Designing a nanobody against acyl carrier protein

The target, acyl carrier protein: MSDQIFQRVKQIIVKQLGVDEDKVTLEARFIDDLGADSLDTVEVVMAFEEEFGCEISDDASQKIMSVQDAVSFLSENATK

The starting nanobody (VHH): EVQLVESGGGQVETGGSLRLSCQASGSTFSSYSMAWFRQRPGKEREFVATIKSDTGRITYGSSVKGRFTISRDNAKSTVYLQMNSLKPEDTAVYYCYAYTWDDKSWGQGTQVTVSS

Predicted starting complex, target first:
Amino acid sequence: MSDQIFQRVKQIIVKQLGVDEDKVTLEARFIDDLGADSLDTVEVVMAFEEEFGCEISDDASQKIMSVQDAVSFLSENATK
Amino acid sequence: EVQLVESGGGQVETGGSLRLSCQASGSTFSSYSMAWFRQRPGKEREFVATIKSDTGRITYGSSVKGRFTISRDNAKSTVYLQMNSLKPEDTAVYYCYAYTWDDKSWGQGTQVTVSS
């Protein structure tokens, strides 16, 4: 389950940010490691909501800084 | 691929109202979640509102909640933003945004100016 969530998160990140799949590790940080700007992170979070069928509040999205943060949040909140 | 064209921007006094429209073409509109963003002078583009395609769930940015209303008409391939109780801080270029988990498209933007 968590590995399937990580793979789905990774594919979204690759698609949205245009990064190499190899760079998307659990430890990778969106801004610092994956080259995202602030608008990129909003778009990525919105794509997560679409894929996983959940709502990610402004407060929660501010705490999602790394791939692991996203996987952890989505593991608890995904409906799909 | 979806193309988006905003309209309805203009100049309005503080306390006034405007209604923005965004016409979509090229793809099945009903499959896309729709959103409005804005870019205030000297600031980064920021989220205003979204309406989800699957559930119809609506979410607003905190600075506009209670004053702005997003809606959509799938038969007309159009999303709307009704803006009430406008403030000078709402002065911005407003952008329509269409998205799925693997696709996204931006409109060209429409200027809204709220004068004192």

The site is mostly helical. The target's Leu39, Val42 and Met46 form a hydrophobic patch beside the acidic Glu43, Glu49, Glu50 and Glu51, while another helical stretch contributes Gln11, Ile12, Lys15 and Gln16. Numbering is sequential along each chain, not by an antibody scheme.

All structures and binding outcomes here are computed predictions, not measurements. Each step mutates the template, meaning the best design so far.

1. Q: Consider Thr100Lys in CDR3. Does it raise, lower or preserve predicted binding?
A: It lowers it sharply, so the template stays. The binder's Thr100 only grazes the target's Glu50, yet with lysine the complex cannot be modelled reliably. That faint contact does not explain the loss.

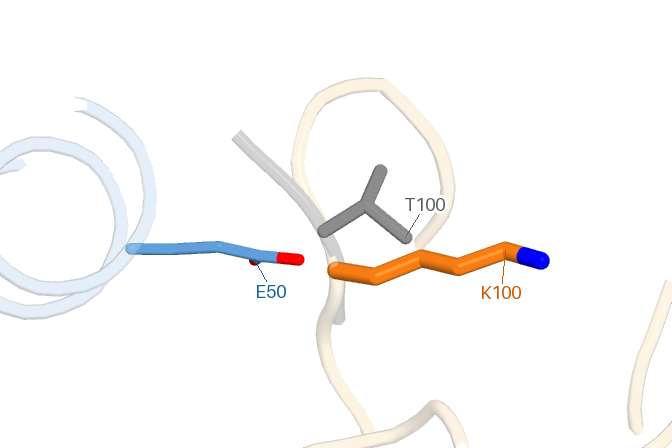
Thr100Lys, with the old side chain in gray, the new one in orange and the target's Glu50 in blue. Each close-up shows one of several predicted models, with close polar atoms joined by dashes; only those that persist from model to model count as bonds in the text.

2. Q: Is the CDR3 variant Tyr99Leu predicted to be a stronger or weaker binder than the template?
A: Much weaker, and it is dropped. The binder's Tyr99 lies against the target's Met46 and Glu50, whereas the leucine variant finds no dependable fit. A shorter, branched side chain probably cannot replace the ring's broad surface.

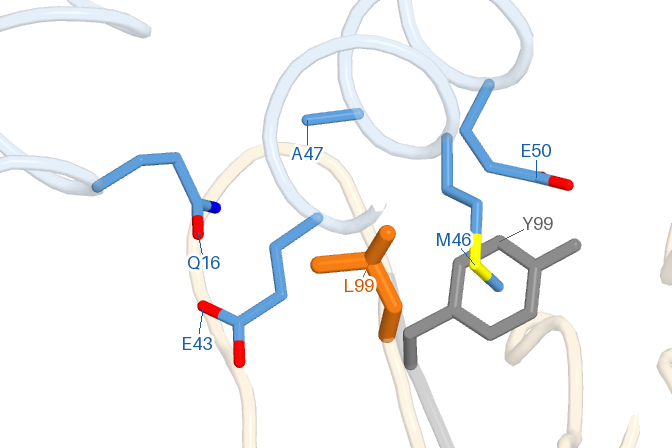
Tyr99Leu among the target's Glu43, Met46, Ala47 and Glu50.

3. Q: Do Arg57Ile and Thr59Lys, both in CDR2, hurt or help modelled binding?
A: They help, and both enter the template. Ile57 gives up arginine's packing and salt bridge with the target's Glu55. Where threonine only brushes that glutamate, Lys59 forms a salt bridge with the target's Glu49 and a hydrogen bond to its Ile56 backbone. The binder's Trp101 also gains contact with the target's Ile12. The new bonds may outweigh the lost one, but neither mutation can be credited alone.

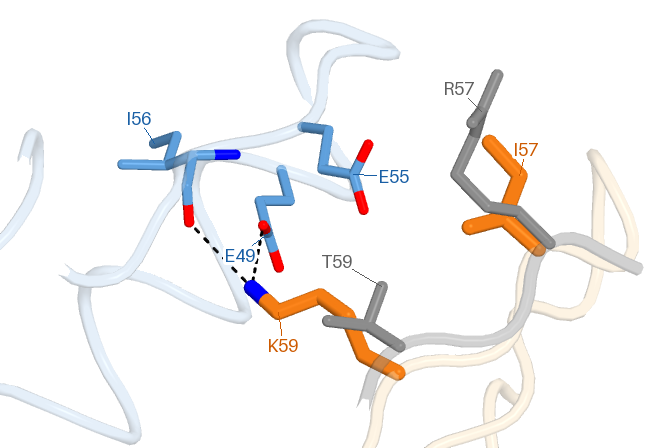
Arg57Ile and Thr59Lys with the target's Glu49, Glu55 and Ile56.

4. Q: Consider Tyr99Phe in CDR3. Does predicted binding rise, fall or hold?
A: It falls, so tyrosine stays. Both rings rest on the target's Met46 and Glu50, leaving the difference unexplained by contacts. Since leucine also does worse, both ring and hydroxyl seem to matter.

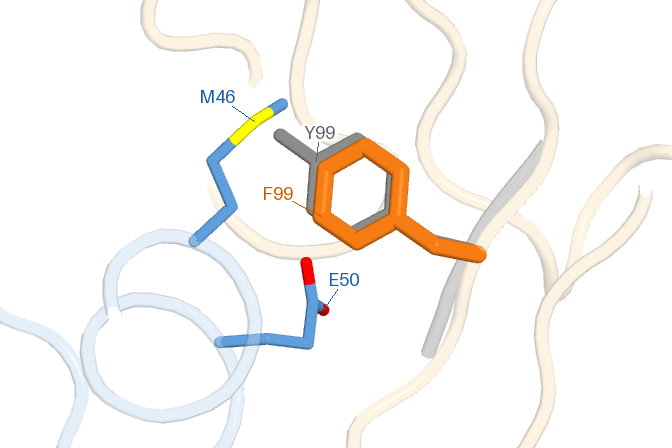
Tyr99Phe beside the target's Met46 and Glu50.

5. Q: Is the CDR1 variant Ala35Asn expected to bind more strongly or more weakly than the template?
A: Far more weakly, and alanine is kept. The binder's Ala35 sits just within reach of the target's Met46; with asparagine, no trustworthy binding arrangement emerges. A larger, polar group may be hard to accommodate beside the hydrophobic patch.

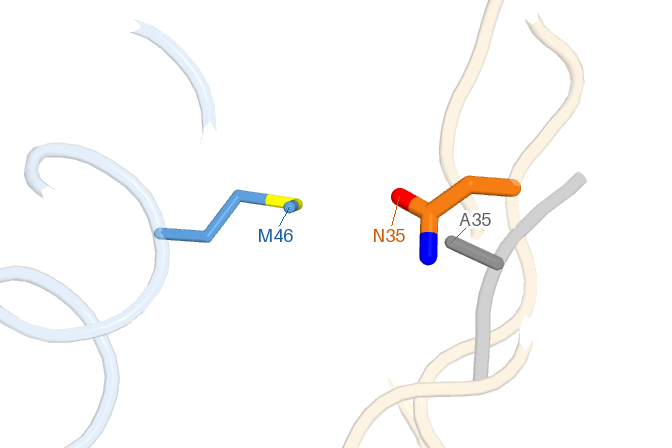
Ala35Asn near the target's Met46.

6. Q: Would you say Lys104Pro in CDR3 hurts or helps computed binding?
A: It hurts badly and is discarded. The binder's Lys104 forms a salt bridge with the target's Glu43, while the proline variant's placement is uncertain. Proline removes the charge and constrains the backbone, and either could be responsible.

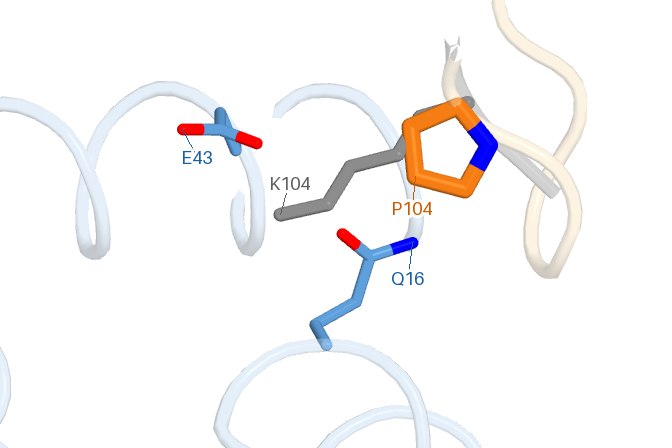
Lys104Pro with the target's Gln16 and Glu43.

7. Q: Take Tyr97Asp in CDR3. Does it raise, lower or preserve predicted binding?
A: It lowers it, leaving the template unchanged. The binder's Tyr97 covers the target's Glu43 and Met46 and hydrogen-bonds to Glu43; aspartate scarcely reaches Met46. The binder's Arg45 and Trp106 also lose their packing against the target's Leu39. Lost ring surface and a negative charge near Glu43 are plausible causes.

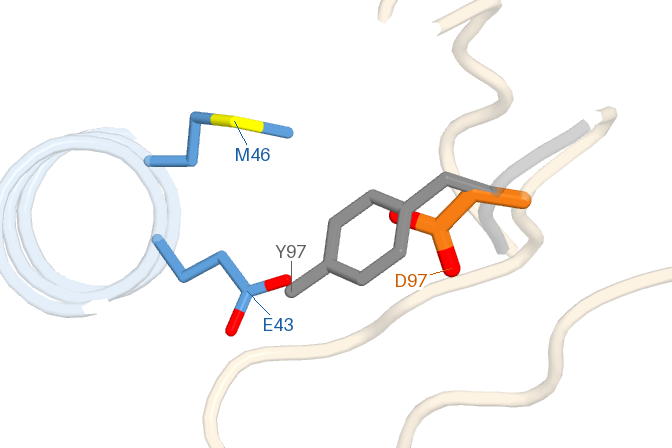
Tyr97Asp beside the target's Glu43 and Met46.

8. Q: With Asp54Asn in CDR2 and Trp101Tyr in CDR3, is the modelled binder stronger or weaker than the template?
A: Weaker, so neither is kept. Asn54 loses aspartate's salt bridge to the target's Lys80, though it also removes a like charge near the target's Glu50. Tyr101 meets the target's Glu50 and Glu51, where tryptophan meets Ile12 and Glu51. The binder's Lys104 gains a hydrogen bond to the target's Gln16. Either mutation could account for the decline.

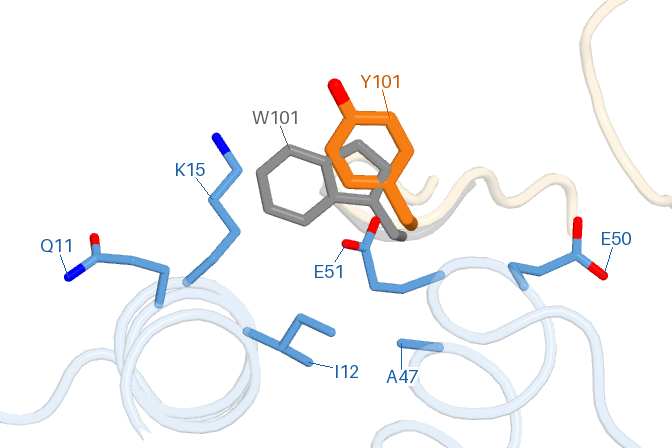
Trp101Tyr with the target's Ile12, Glu50 and Glu51.

9. Q: Does Trp101Ser in CDR3 hurt or help predicted binding?
A: It helps and joins the template. Serine gives up tryptophan's contact with the target's Ile12, but nestles against Glu50 and Glu51 and hydrogen-bonds to Glu51. A small hydrogen-bond donor seems to suit this acidic spot. Elsewhere, the binder's Ile57 settles against the target's Glu55 and its Trp106 gains a hydrogen bond to the target's Glu43, while its Asp102 loses packing with the target's Lys15.

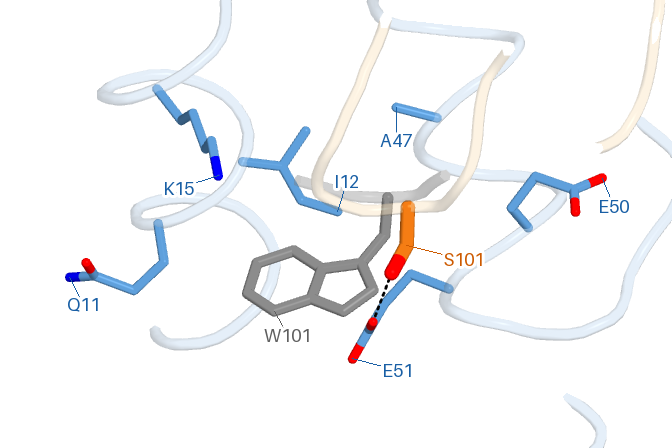
Trp101Ser with the target's Ile12, Lys15, Glu50 and Glu51.

10. Q: Consider Asp102Met in CDR3. Does computed binding rise, fall or hold?
A: It rises, and Met102 is carried forward. The binder's Asp102 makes a backbone hydrogen bond to the target's Lys15, whereas methionine lies along the target's Gln11, Ile12 and Lys15. Its flexible, nonpolar chain probably suits the isoleucine and the carbon stems of the other two.

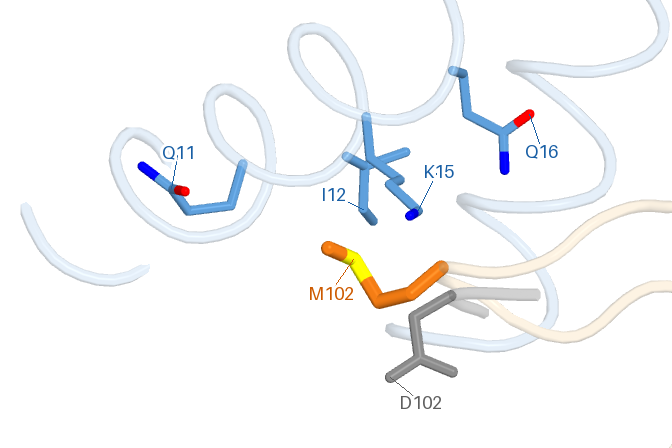
Asp102Met among the target's Gln11, Ile12, Lys15 and Gln16.

11. Q: Is a variant with Ser53Asn in CDR2 and Tyr97Phe in CDR3 predicted to be a stronger or weaker binder?
A: Neither; it is about on par with the template, which stays. Ser53 skims the target's Glu50, and Asn53 makes no lasting contact. Phe97 retains tyrosine's packing against the target's Glu43 and Met46. This suggests the ring matters most here, although the two mutations could offset each other.

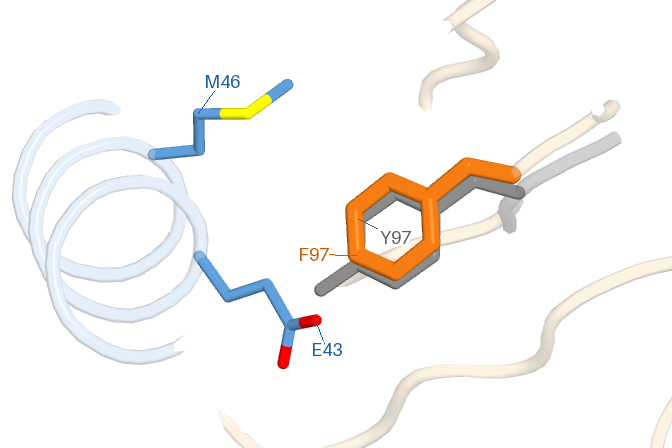
Tyr97Phe beside the target's Glu43 and Met46.

12. Q: Do Lys52Arg and Asp54Glu in CDR2 hurt or help modelled binding?
A: Neither, and the template is retained. The binder's Lys52 forms salt bridges with the target's Glu49 and Glu50. Arginine keeps the Glu50 bridge, while resting against Glu49 and hydrogen-bonding to its backbone. Glu54 preserves the bridge to the target's Lys80. Conserving both charges may be what makes the pair tolerable.

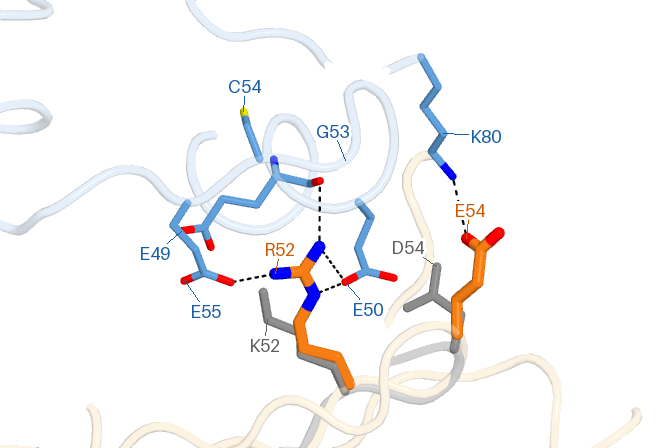
Lys52Arg and Asp54Glu with the target's Glu49, Glu50 and Lys80.

13. Q: Take Ser33Asp in CDR1. Does it raise, lower or preserve predicted binding?
A: It lowers it greatly, so serine stays. The binder's Ser33 hydrogen-bonds to the target's Glu50, and the aspartate variant cannot be placed with any certainty. Replacing a donor with a negative charge probably turns attraction into repulsion.

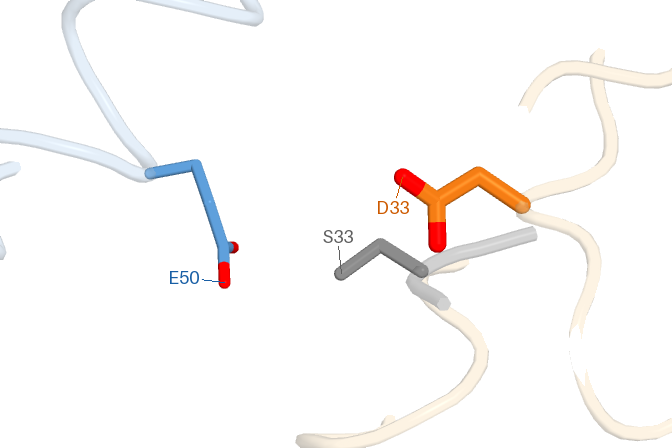
Ser33Asp near the target's Glu50.

14. Q: With Ser33Val in CDR1 and Lys104Asn in CDR3, is expected binding stronger or weaker than the template's?
A: Much weaker, and both are dropped. In the template, Ser33 hydrogen-bonds to the target's Glu50, while Lys104 lies against the target's Gln16 and Glu43, pairing with the latter's charge. The variant yields no convincing complex. Valine lacks the hydroxyl and asparagine the charge, but their effects cannot be separated.

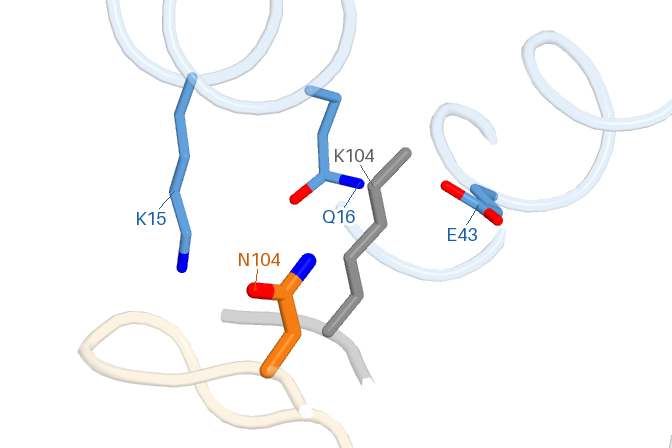
Lys104Asn with the target's Lys15, Gln16 and Glu43.

15. Q: Would you say Ser101Ile in CDR3 hurts or helps computed binding?
A: It hurts severely and is not kept. The binder's Ser101 contacts the target's Glu50 and Glu51; with isoleucine, the binding geometry is unresolved. A branched, nonpolar side chain cannot make the hydrogen bond to Glu51 and may fit poorly between these acids.

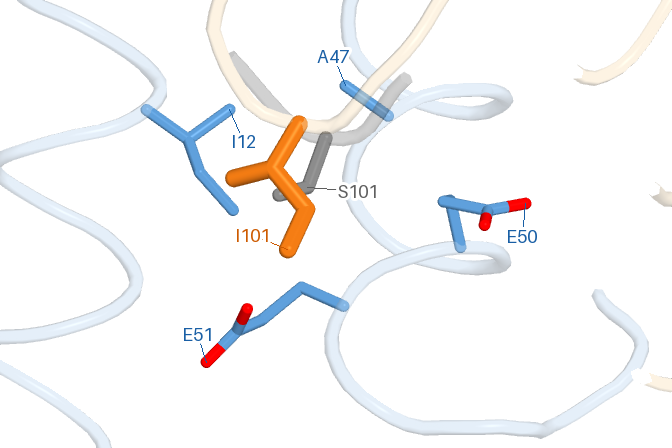
Ser101Ile among the target's Ile12, Ala47, Glu50 and Glu51.

16. Q: Consider Ser101Tyr at the same position. Does predicted binding rise, fall or hold?
A: It falls steeply, so serine remains. Tyrosine still leans on the target's Glu51 but loses the hydrogen bond to it and the packing against Glu50. Its hydroxyl probably sits too far out to substitute for serine's. Bulk alone is an incomplete explanation, since earlier templates accommodate tryptophan.

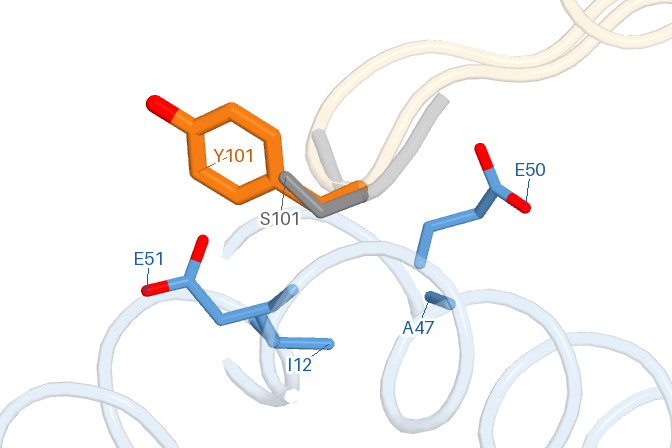
Ser101Tyr among the target's Ile12, Ala47, Glu50 and Glu51.

17. Q: Is the CDR2 variant Ser53Arg modelled as a stronger or weaker binder than the template?
A: About the same, so the template stands. Both side chains make only glancing contact with the target's Glu50. The added positive charge forms no salt bridge, which may be why it brings no gain.

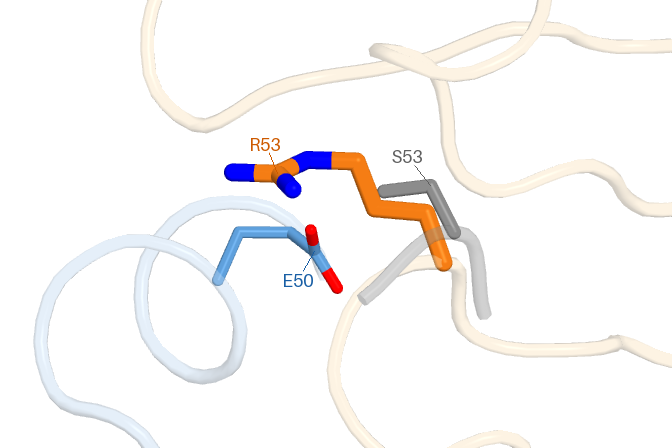
Ser53Arg near the target's Glu50.

18. Q: Does Asp103Glu in CDR3 hurt or help predicted binding?
A: Neither, and aspartate stays. The binder's Asp103 just brushes the target's Lys15, and Glu103 is similarly marginal at the target's Gln16. The position appears peripheral enough to tolerate a longer acid.

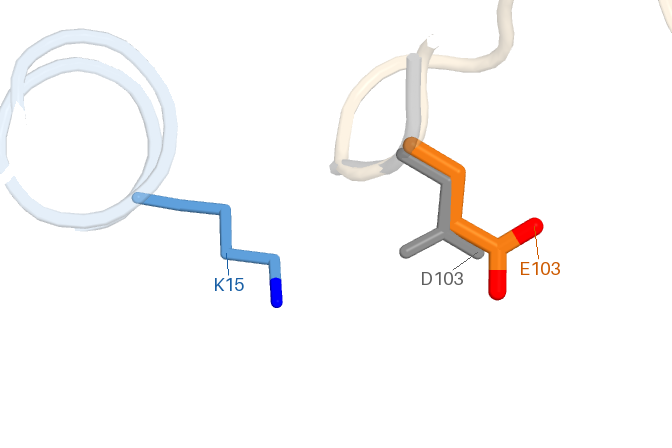
Asp103Glu near the target's Lys15.

The best design overall is the template from step 10, carrying Arg57Ile, Thr59Lys, Trp101Ser and Asp102Met. It is predicted to bind far better than the starting nanobody, and its interface is modelled with confidence.

Its sequence: EVQLVESGGGQVETGGSLRLSCQASGSTFSSYSMAWFRQRPGKEREFVATIKSDTGIIKYGSSVKGRFTISRDNAKSTVYLQMNSLKPEDTAVYYCYAYTSMDKSWGQGTQVTVSS

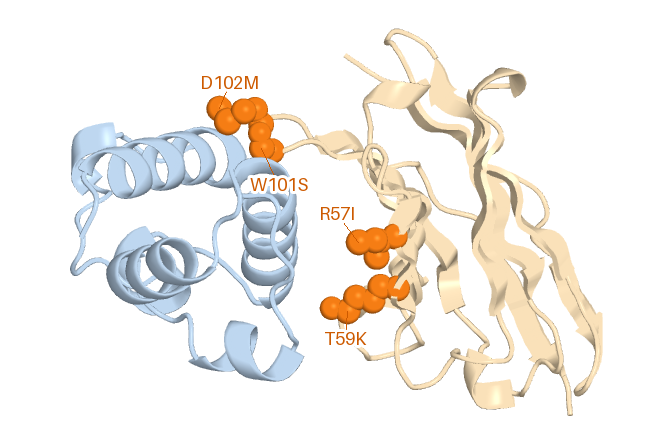
The whole final complex, with the target in pale blue, the binder in pale orange and the side chains that differ from the start as orange spheres.

What does this target want from a binder? The predictions favor aromatic cover over its hydrophobic patch. The binder's framework supplies Phe37 against the target's Leu39, Val42 and Met46, with Arg45 and Trp106 also on Leu39, although no step tests these positions. Over the target's Met46, CDR3 does best with an aromatic ring at 97 and specifically tyrosine at 99.

Around that core, the predictions favor matched polar partners: binder serines at 33 and 101 for the target's Glu50 and Glu51, a positive residue at 52 for its Glu49 and Glu50, lysine at 104 for its Glu43, and probably an acid at 54 for its Lys80. Methionine at binder position 102 extends the packing to the target's Gln11, Ile12 and Lys15. The binder's Ile57 and Lys59 are favored as a pair, though neither is among the final model's main contacts.

The predictions disfavor acids at binder positions 33 and 97, leucine at 99, asparagine at 35, lysine at 100, isoleucine or tyrosine at 101, and proline at 104. Although the site is acidic, simply adding positive charge does not reliably improve modelled binding.